# Antibody Fv variants against an SCP2 domain-containing protein

The target was an SCP2 domain-containing protein from Betaproteobacteria: MALPSTLDELFAGMPARLQADKAAGVVSRFHFKLSGEPGGEWTVALDKGQCQVEKGLTGEAKCVVEASGADYLAIERGELRPEVAFMQGKIKLSNLPEMMTLMQAFSRPA

The starting Fv, numbered sequentially along each chain, was: VH: QITLKESGPTLVKPTQTLTLTCTFSGFSLSTIGVSVSWIRQPPGKALEWLASIAGNDLKFNNPSLKSRLTVTKDTSKNQVVLTMTNMDPVDTATYYCARMIRKYDRFAGLDIWGQGTLVTVSS VL: DIQMTQSPSSLSTSVGDRVTITCRASQDISDPLAWYQQKPGKAPKLLIYAADHLQSGVASRFSGSGSGTDFTFTISSLQPEDVATYFCQQYSWFPDTFGQGTKLEIK

Modelled complex:
């Protein structure tokens, strides 16, 4: 699977990257508020070892992720280290431990 | 029995680099929702979070300490290592490592702590 | 950074009394809020997590409540062994931050 080149590809590919056996006990919901171009809003929900992704902000999130779309895409493409992005103020989170869980639950894009 | 223990030098001179090791047992960093954090407490003062590391490559440092901190892990040895450069007398504190674990739909705070190690920075 | 403001800074009361300590967050943190007990020369001990969940092995006289910005920690009936410093920690917003502590004494 090629690395995603757009946010739409990134989020559409997330369900296939879930490590279902490791994430079976995880129940959570994330709102992504990604600014600029590329940009947009997505909801990612985890329950019963399954991942659902939808455009827009739905339900009550345990963690809100705010970043530019370009920065977030670069992180998921392996071009920007998450710890560097945090130190540079490029990502803001409402629940860091919950975000760390999300990042552990999914395999890297191809 | 879950345990964590800090080890390393107890006396450091200004400008030197401090390296502390947290050796733990009874849990694995490869478990999703598990992290180890470094926290310090200057004598008589509030606790300060320094860094956290999880089983993947995820690690986070307190921005107030800028690039002075490096946190690494060796999962085969059940160890987490903190490196802190350019030590100053104001960095004199008890340094702790502690575990955070996810219980179903929430995190349980820092549920298990090491005993701590006092590090004194003086000439 | 989120500031956690504890009240009171110190408290002296009698065995058997109800003790109430508060933490106020400088912004909404929902419920990732923990309470710790620390005795002199010892590591902190987790008592309450997620605002109102009692940690395993912790006596039932300890409790917590609150969400958003205002959080309360209660000891329903103070025991002699409860003499310690108590503090809160938010672990919602990066970076994690701690309250300055409340020193509890028996008069």
């Amino acid at each position: 699977m090629a690395l995603p080149s757009t946010l739409d590809e990134l989020f559409a590919g997330m369900p296939a990257r879930l490590q279902a056996d490791k994430a079976a006990g995880v129940v959570s919901r994330f709102h992504f508020k990604l600014s600029g171009e590329p940009g947009g809003e997505w909801t990612v929900a985890l329950d019963k070892g399954q991942c659902q992704v939808e455009k827009g902000l739905t339900g009550e999130a345990k963690c809100v992720v705010e970043a530019s779309g370009a920065d977030y895409l670069a992180i998921e493409r392996g071009e920007l280290r998450p710890e560097v992005a945090f130190m540079q103020g490029k990502i803001k989170l409402s629940n860091l431990p919950e975000m760390m869980t999300l990042m552990q639950a999914f395999s890297r894009p191809a | 029995q879950i345990t964590l223990k800090e080890s390393g030098p107890t006396l450091v001179k200004p400008t030197q680099t401090l390296t502390l090791t947290c050796t733990f047992s009874g849990f694995s960093l490869s478990t999703i929702g598990v992290s180890v954090s470094w926290i310090r407490q200057p004598p008589g003062k509030a606790l300060e979070w320094l860094a956290s590391i999880a089983g993947n490559d995820l690690k986070f440092n307190n921005p107030s300490l800028k690039s002075r901190l490096t946190v690494t892990k060796d999962t085969s040895k059940n160890q987490v290592v903190l490196t802190m450069t350019n030590m100053d007398p104001v960095d004199t504190a008890t340094y702790y490592c502690a575990r955070m674990i996810r219980k179903y739909d929430r995190f349980a705070g820092l549920d298990i702590w090491g005993q701590g190690t006092l590090v004194t920075v003086s000439s | 950074d989120i500031q956690m403001t504890q009240s009171p800074s110190s408290l002296s009361t009698s065995v058997g009394d109800r003790v109430t300590i508060t933490c106020r967050a400088s912004q909404d943190i929902s419920d990732p809020l923990a309470w710790y007990q620390q005795k002199p020369g010892k590591a902190p001990k987790l008592l309450i997590y997620a605002a109102d969940h009692l940690q395993s092995g912790v006596a039932s006289r300890f409790s917590g409540s609150g969400s958003g910005t205002d959080f309360t920690f209660t000891i329903s009936s103070l025991q002699p062994e409860d003499v310690a410093t108590y503090f809160c920690q938010q672990y919602s917003w990066f970076p994690d931050t701690f309250g300055q502590g409340t020193k509890l004494e028996i008069k």

Every structure here was predicted, and every binding outcome was computed from those structures rather than measured.

## The light-chain loops

Light P32->N, placed in the starting design, seemed inconsequential for predicted binding. In CDR-L1, proline only grazed target N95, and asparagine did the same without finding a hydrogen-bond partner. Elsewhere, heavy N56 lost its packing against target Q104. The starting design remained the template, the best design so far and the basis for the next edit.

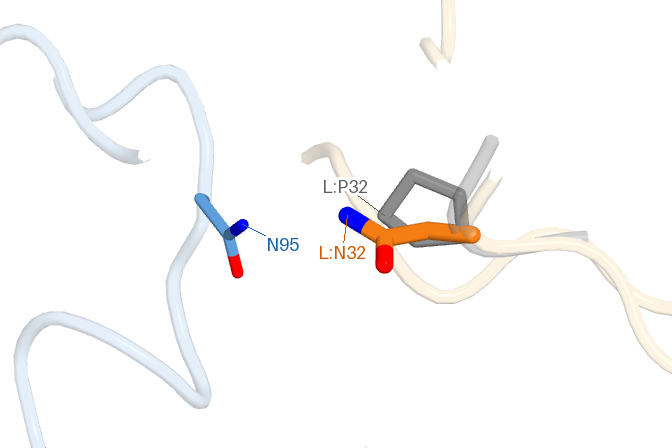
Light P32->N beside target N95, with the old side chain gray, the new one orange and the target blue. In every panel, a dashed line is a polar contact in that particular model; some don't hold up in repeat predictions, and the text doesn't count them.

Adding light D96->F was predicted to make binding tighter. The CDR-L3 aspartate had no steady partner on the target, whereas phenylalanine lay against target L96 and P97. Light W93 also picked up target K92. Covering two nonpolar side chains with a ring, while removing a nearby charge, probably accounted for the gain. The edit entered the template.

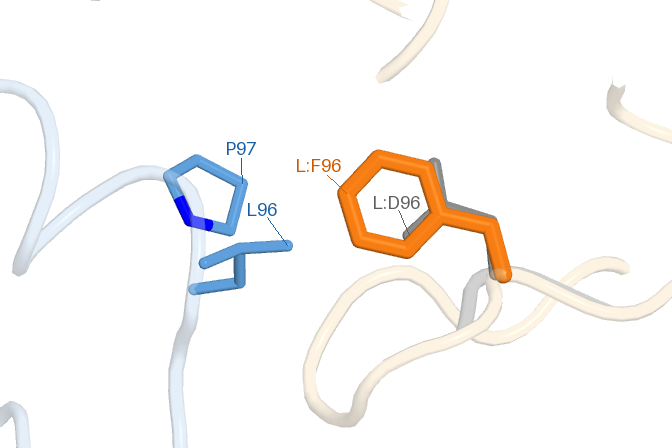
Light D96->F with target L96 and P97.

## CDR-H3 and CDR-H2

With heavy D105->E, the modelled Fv bound the target about as before. In this template the CDR-H3 aspartate only brushed target V27, K62 and E98. The longer glutamate rested on V27 and made both a salt bridge and a backbone hydrogen bond to K62. Aspartate had made those same bonds in the starting model, so either acid could apparently serve. The template kept D105.

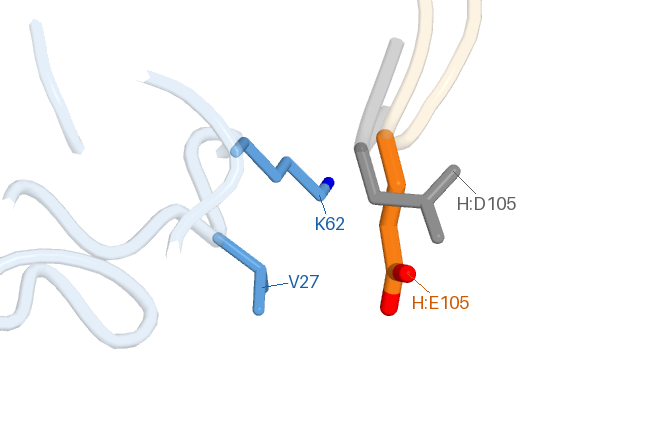
Heavy D105->E with target V27 and K62.

Heavy F60->R shifted predicted binding sharply for the worse. The CDR-H2 phenylalanine had sat against target F86, L96 and M100, a thoroughly hydrophobic patch. The arginine variant could not be placed with confidence, so its contacts were unknown, but a charged group would be a poor substitute for a ring on such a surface. Phenylalanine stayed.

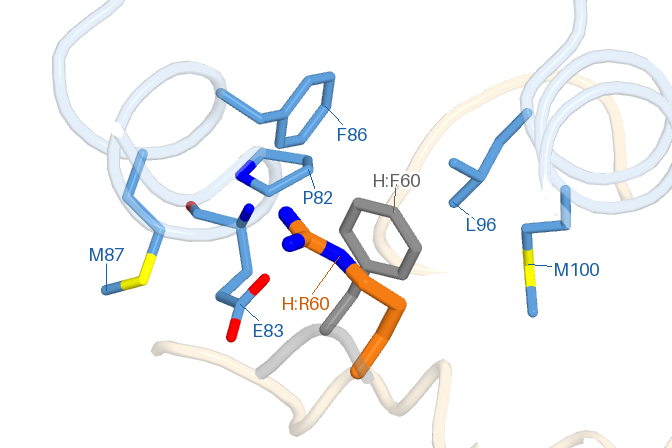
Heavy F60->R with target P82, E83, F86, M87, L96 and M100.

The heavy F107->L variant was a far worse predicted binder than the template and was set aside. Phenylalanine in CDR-H3 had spanned target P97 and E98, while leucine reached only P97. Hydrophobic character alone was apparently insufficient, and the broad, flat face of the ring probably mattered against the start of this helix.

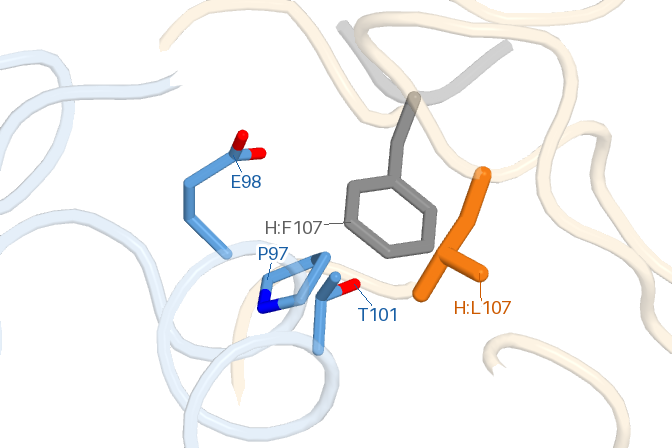
Heavy F107->L with target P97, E98 and T101.

Given heavy A54->N, binding was expected to improve. Alanine in CDR-H2 had scarcely reached target M100 and Q104, and asparagine made proper contact with M100. Heavy I32 also gained target V26 and T101, while light W93 exchanged target K92 for F86. No new hydrogen bond appeared, so the benefit plausibly came from filling a small gap and settling the surrounding loops. The edit was carried forward alongside light F96.

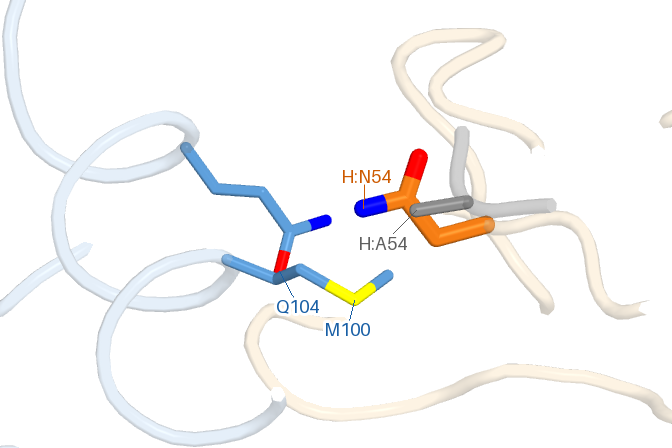
Heavy A54->N with target M100 and Q104.

Heavy R102->L appeared strongly unfavorable to predicted binding. This CDR-H3 arginine had done three jobs: hydrogen bonding to the backbone of target V27, forming a salt bridge with E98 and leaning on T101. Leucine offered only a contact with target V26, and heavy L58 lost target M103. The missing polar interactions, which an aliphatic side chain cannot supply, were the likely cost. The template retained arginine.

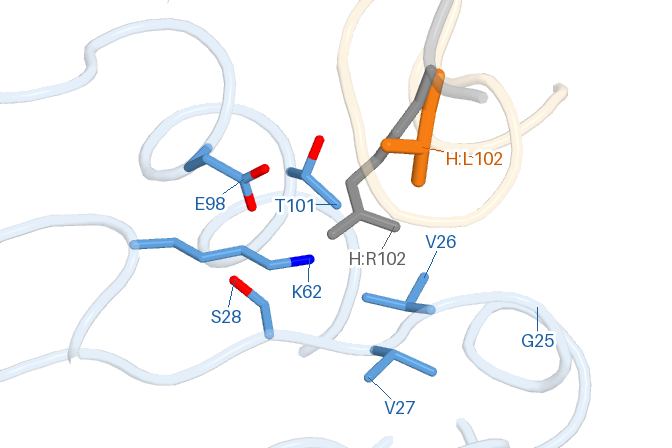
Heavy R102->L with target residues including V26, V27, E98 and T101.

## CDR-H1, CDR-H2 and CDR-L1

Introducing heavy G33->T was predicted to make binding much weaker. The glycine backbone in CDR-H1 had hydrogen bonded to target Q104; threonine lost that bond and merely skimmed target V26. The neighbors rearranged, with heavy N54 and N56 gaining hydrogen bonds to target Q104 and K22, while heavy I32, N54 and L58 lost packing against target V26, M100 and M103, respectively. A branched side chain probably prevented the close approach that glycine allowed. The edit was dropped.

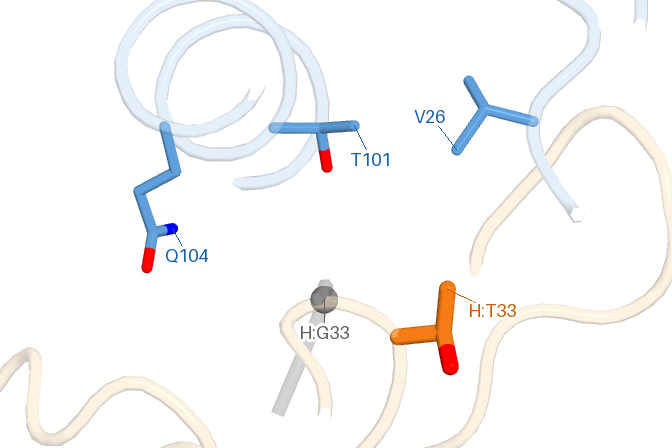
Heavy G33->T with target V26, T101 and Q104.

Once heavy F60->Y was in place, the modelled Fv bound more loosely. Tyrosine met the same target F86, L96 and M100 as phenylalanine, so the contacts did not explain the loss. One possibility was the cost of stripping water from a hydroxyl in nonpolar surroundings. The template was unchanged.

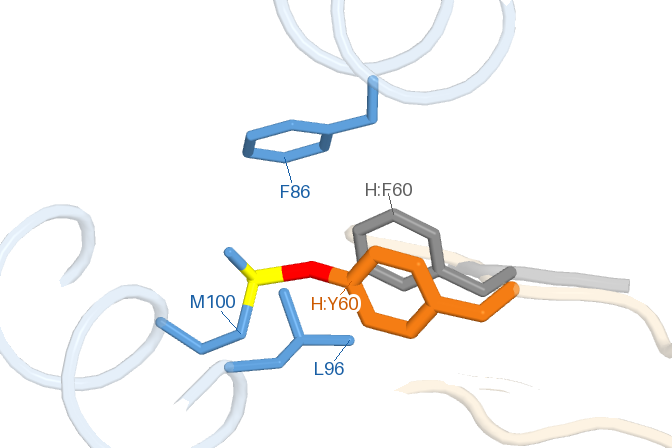
Heavy F60->Y with target F86, L96 and M100.

Light P32->N, now placed in a template carrying light F96 and heavy N54, left predicted binding about where it was. Proline had grazed target N95, and asparagine grazed both S94 and N95 without engaging either. Heavy F107 lost contact with target E98 and T101 at no evident cost, a caution against blaming the earlier leucine result on the E98 contact alone. Proline stayed.

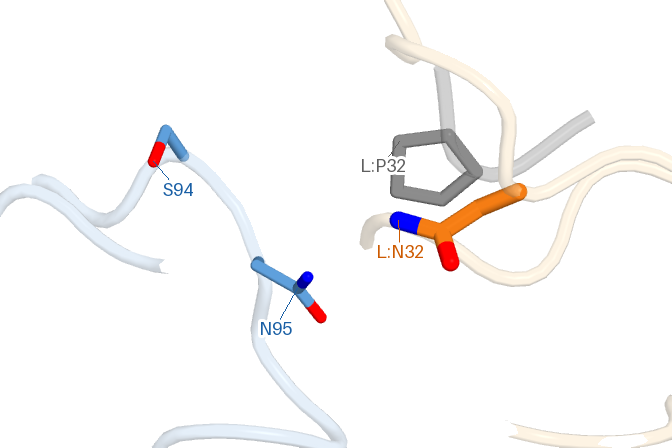
Light P32->N with target S94 and N95.

The heavy S35->I variant was a better predicted binder than the template. Serine in CDR-H1 had made no consistent contact, whereas isoleucine reached target P97 and M100. Heavy D105 also gained packing against target V27, and light F96 regained target P97, a contact that had lapsed in the intervening template. Replacing a small polar group with a larger aliphatic one probably extended the hydrophobic center of the interface. This variant became the template.

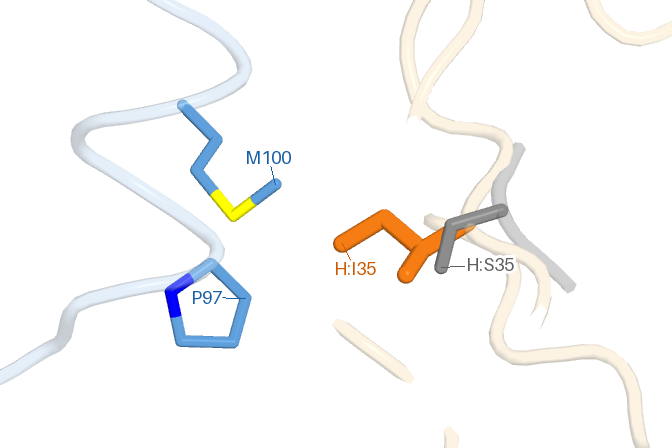
Heavy S35->I with target P97 and M100.

Given heavy F60->W, binding was expected to diminish. Tryptophan kept target F86, L96 and M100 but lost the contact with E83 that phenylalanine made in this template. Across the interface, light W93 left target F86 and L96 for S94, and light S92 gained a hydrogen bond to the S94 backbone. The larger ring may have crowded a patch shared by both chains. Phenylalanine was kept, having outranked arginine, tyrosine and tryptophan.

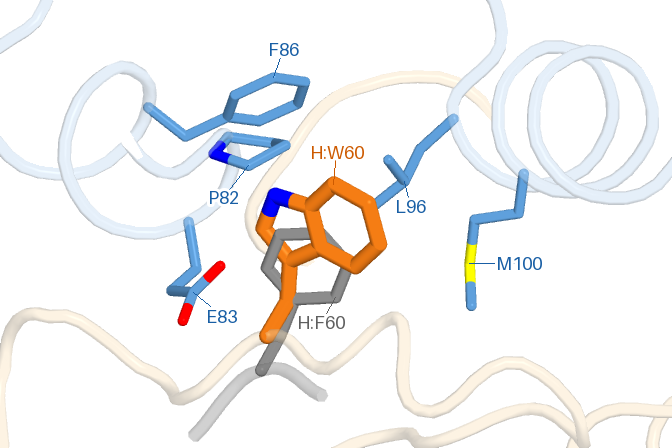
Heavy F60->W with target P82, E83, F86, L96 and M100.

Heavy N54->R seemed highly unfavorable to computed binding. Asparagine had rested against target M100 and Q104. Arginine still lay on M100 and added hydrogen bonds to its backbone and to Q104, which looked attractive locally. However, heavy I35 and light F96 both lost target P97, and heavy D105 lost target V27. A site that benefited from modest growth beyond alanine apparently could not take a long, charged side chain without disturbing packing elsewhere. The template kept asparagine.

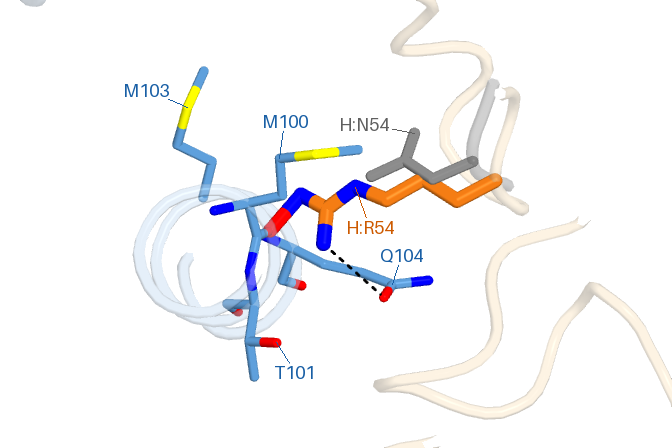
Heavy N54->R with target M100, T101, M103 and Q104.

## CDR-L3 and the edge of CDR-H2

Adding light S92->F was predicted to weaken binding greatly. Both residues made a backbone-to-backbone hydrogen bond with target L96, and the ring added contact with target S94. Farther away, heavy L58 gained target P82, while heavy D105 lost target V27 and heavy F107 lost target E98. These shifts did not clearly explain so large a drop, though bulk beside a close backbone pairing may have strained the fit. Serine was retained.

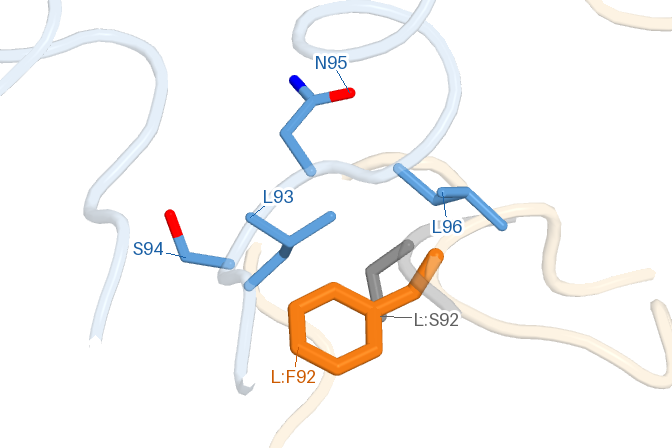
Light S92->F with target L93, S94, N95 and L96.

With light F94->I, the modelled Fv held the target about as tightly as before. Phenylalanine had covered target F86, M87 and L96, and isoleucine kept the latter two. Heavy Y104 gained target V27 and light S92 bonded to the backbone of target S94, while heavy F107 lost target E98. An aliphatic side chain seemed adequate here, but it offered no advantage, and the template stood.

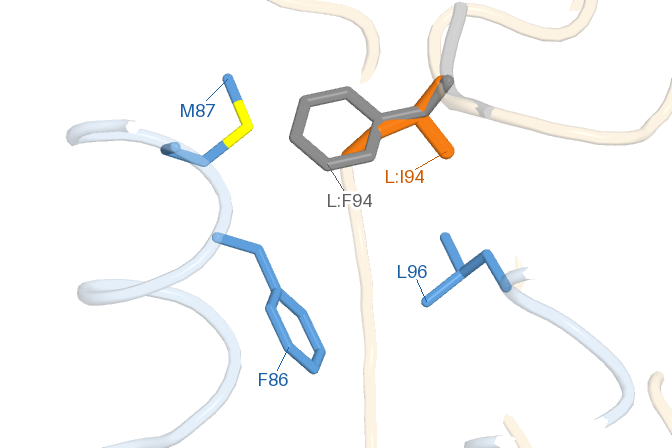
Light F94->I with target F86, M87 and L96.

Light F94->E shifted predicted binding unfavorably. Of the ring's partners, target F86, M87 and L96, glutamate retained only L96. Neighboring light W93 also let go of target F86 and L96 and contacted K92. Read with the isoleucine step, this suggested that the position needed nonpolar surface more than aromaticity, and that a carboxylate suited it poorly. The edit was not kept.

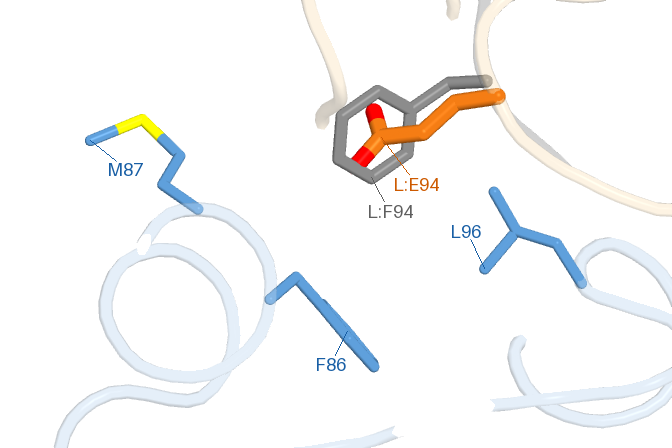
Light F94->E with target F86, M87 and L96.

The heavy N56->A variant was about as good a predicted binder as the template. Alanine lay against target Q104 just as asparagine had, suggesting that the amide contributed little. Hydrogen bonds appeared between the heavy L29 backbone and target Q104, and between heavy N54 and the target M100 backbone, while heavy D105 lost target V27. The template stayed as it was.

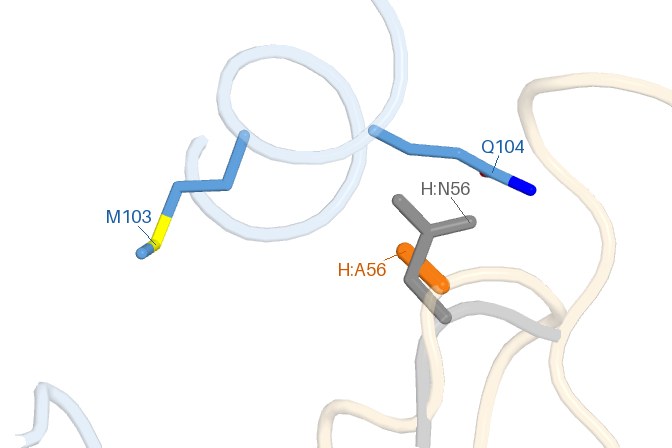
Heavy N56->A with target M103 and Q104.

## The whole interface

The best design overall carried light D96->F + heavy A54->N + heavy S35->I. Its predicted binding was far better than that of the starting Fv, and its interface was modelled with confidence.

Its sequence was: VH: QITLKESGPTLVKPTQTLTLTCTFSGFSLSTIGVIVSWIRQPPGKALEWLASINGNDLKFNNPSLKSRLTVTKDTSKNQVVLTMTNMDPVDTATYYCARMIRKYDRFAGLDIWGQGTLVTVSS VL: DIQMTQSPSSLSTSVGDRVTITCRASQDISDPLAWYQQKPGKAPKLLIYAADHLQSGVASRFSGSGSGTDFTFTISSLQPEDVATYFCQQYSWFPFTFGQGTKLEIK

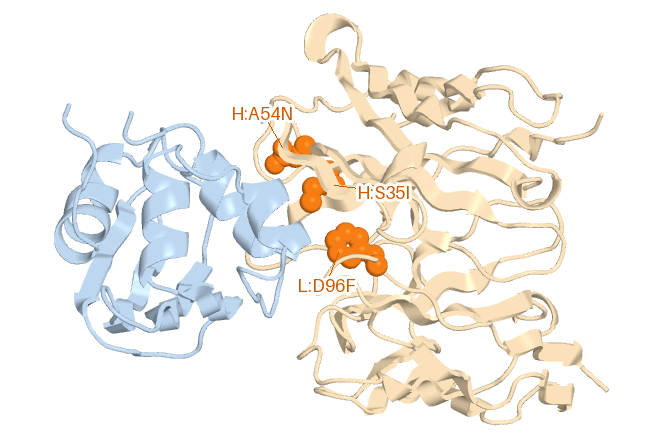
The whole final complex, with the target pale blue, the binder pale orange and the side chains from light D96->F + heavy A54->N + heavy S35->I as orange spheres.

The predictions favored a binder that covered target F86, L96, P97 and M100 with well-fitted nonpolar side chains. That meant phenylalanine at heavy 60, heavy 107 and light 96, isoleucine at heavy 35, and either phenylalanine or isoleucine at light 94. Around that center, they favored arginine at heavy 102 to engage target E98 and the V27 backbone, glycine at heavy 33 for its backbone bond to target Q104, a modestly sized asparagine at heavy 54, and the small serine at light 92. They were indifferent between proline and asparagine at light 32, asparagine and alanine at heavy 56, and the two acids at heavy 105.

They disfavored charge against the hydrophobic patch at heavy 60, light 94 or light 96, a hydroxylated or larger ring at heavy 60, and leucine at heavy 102 or 107. They also disfavored the extra bulk of threonine at heavy 33, arginine at heavy 54 and phenylalanine at light 92, even though each brought new contacts. The edits that improved predicted binding all added packing where the old side chain had made little or no contact.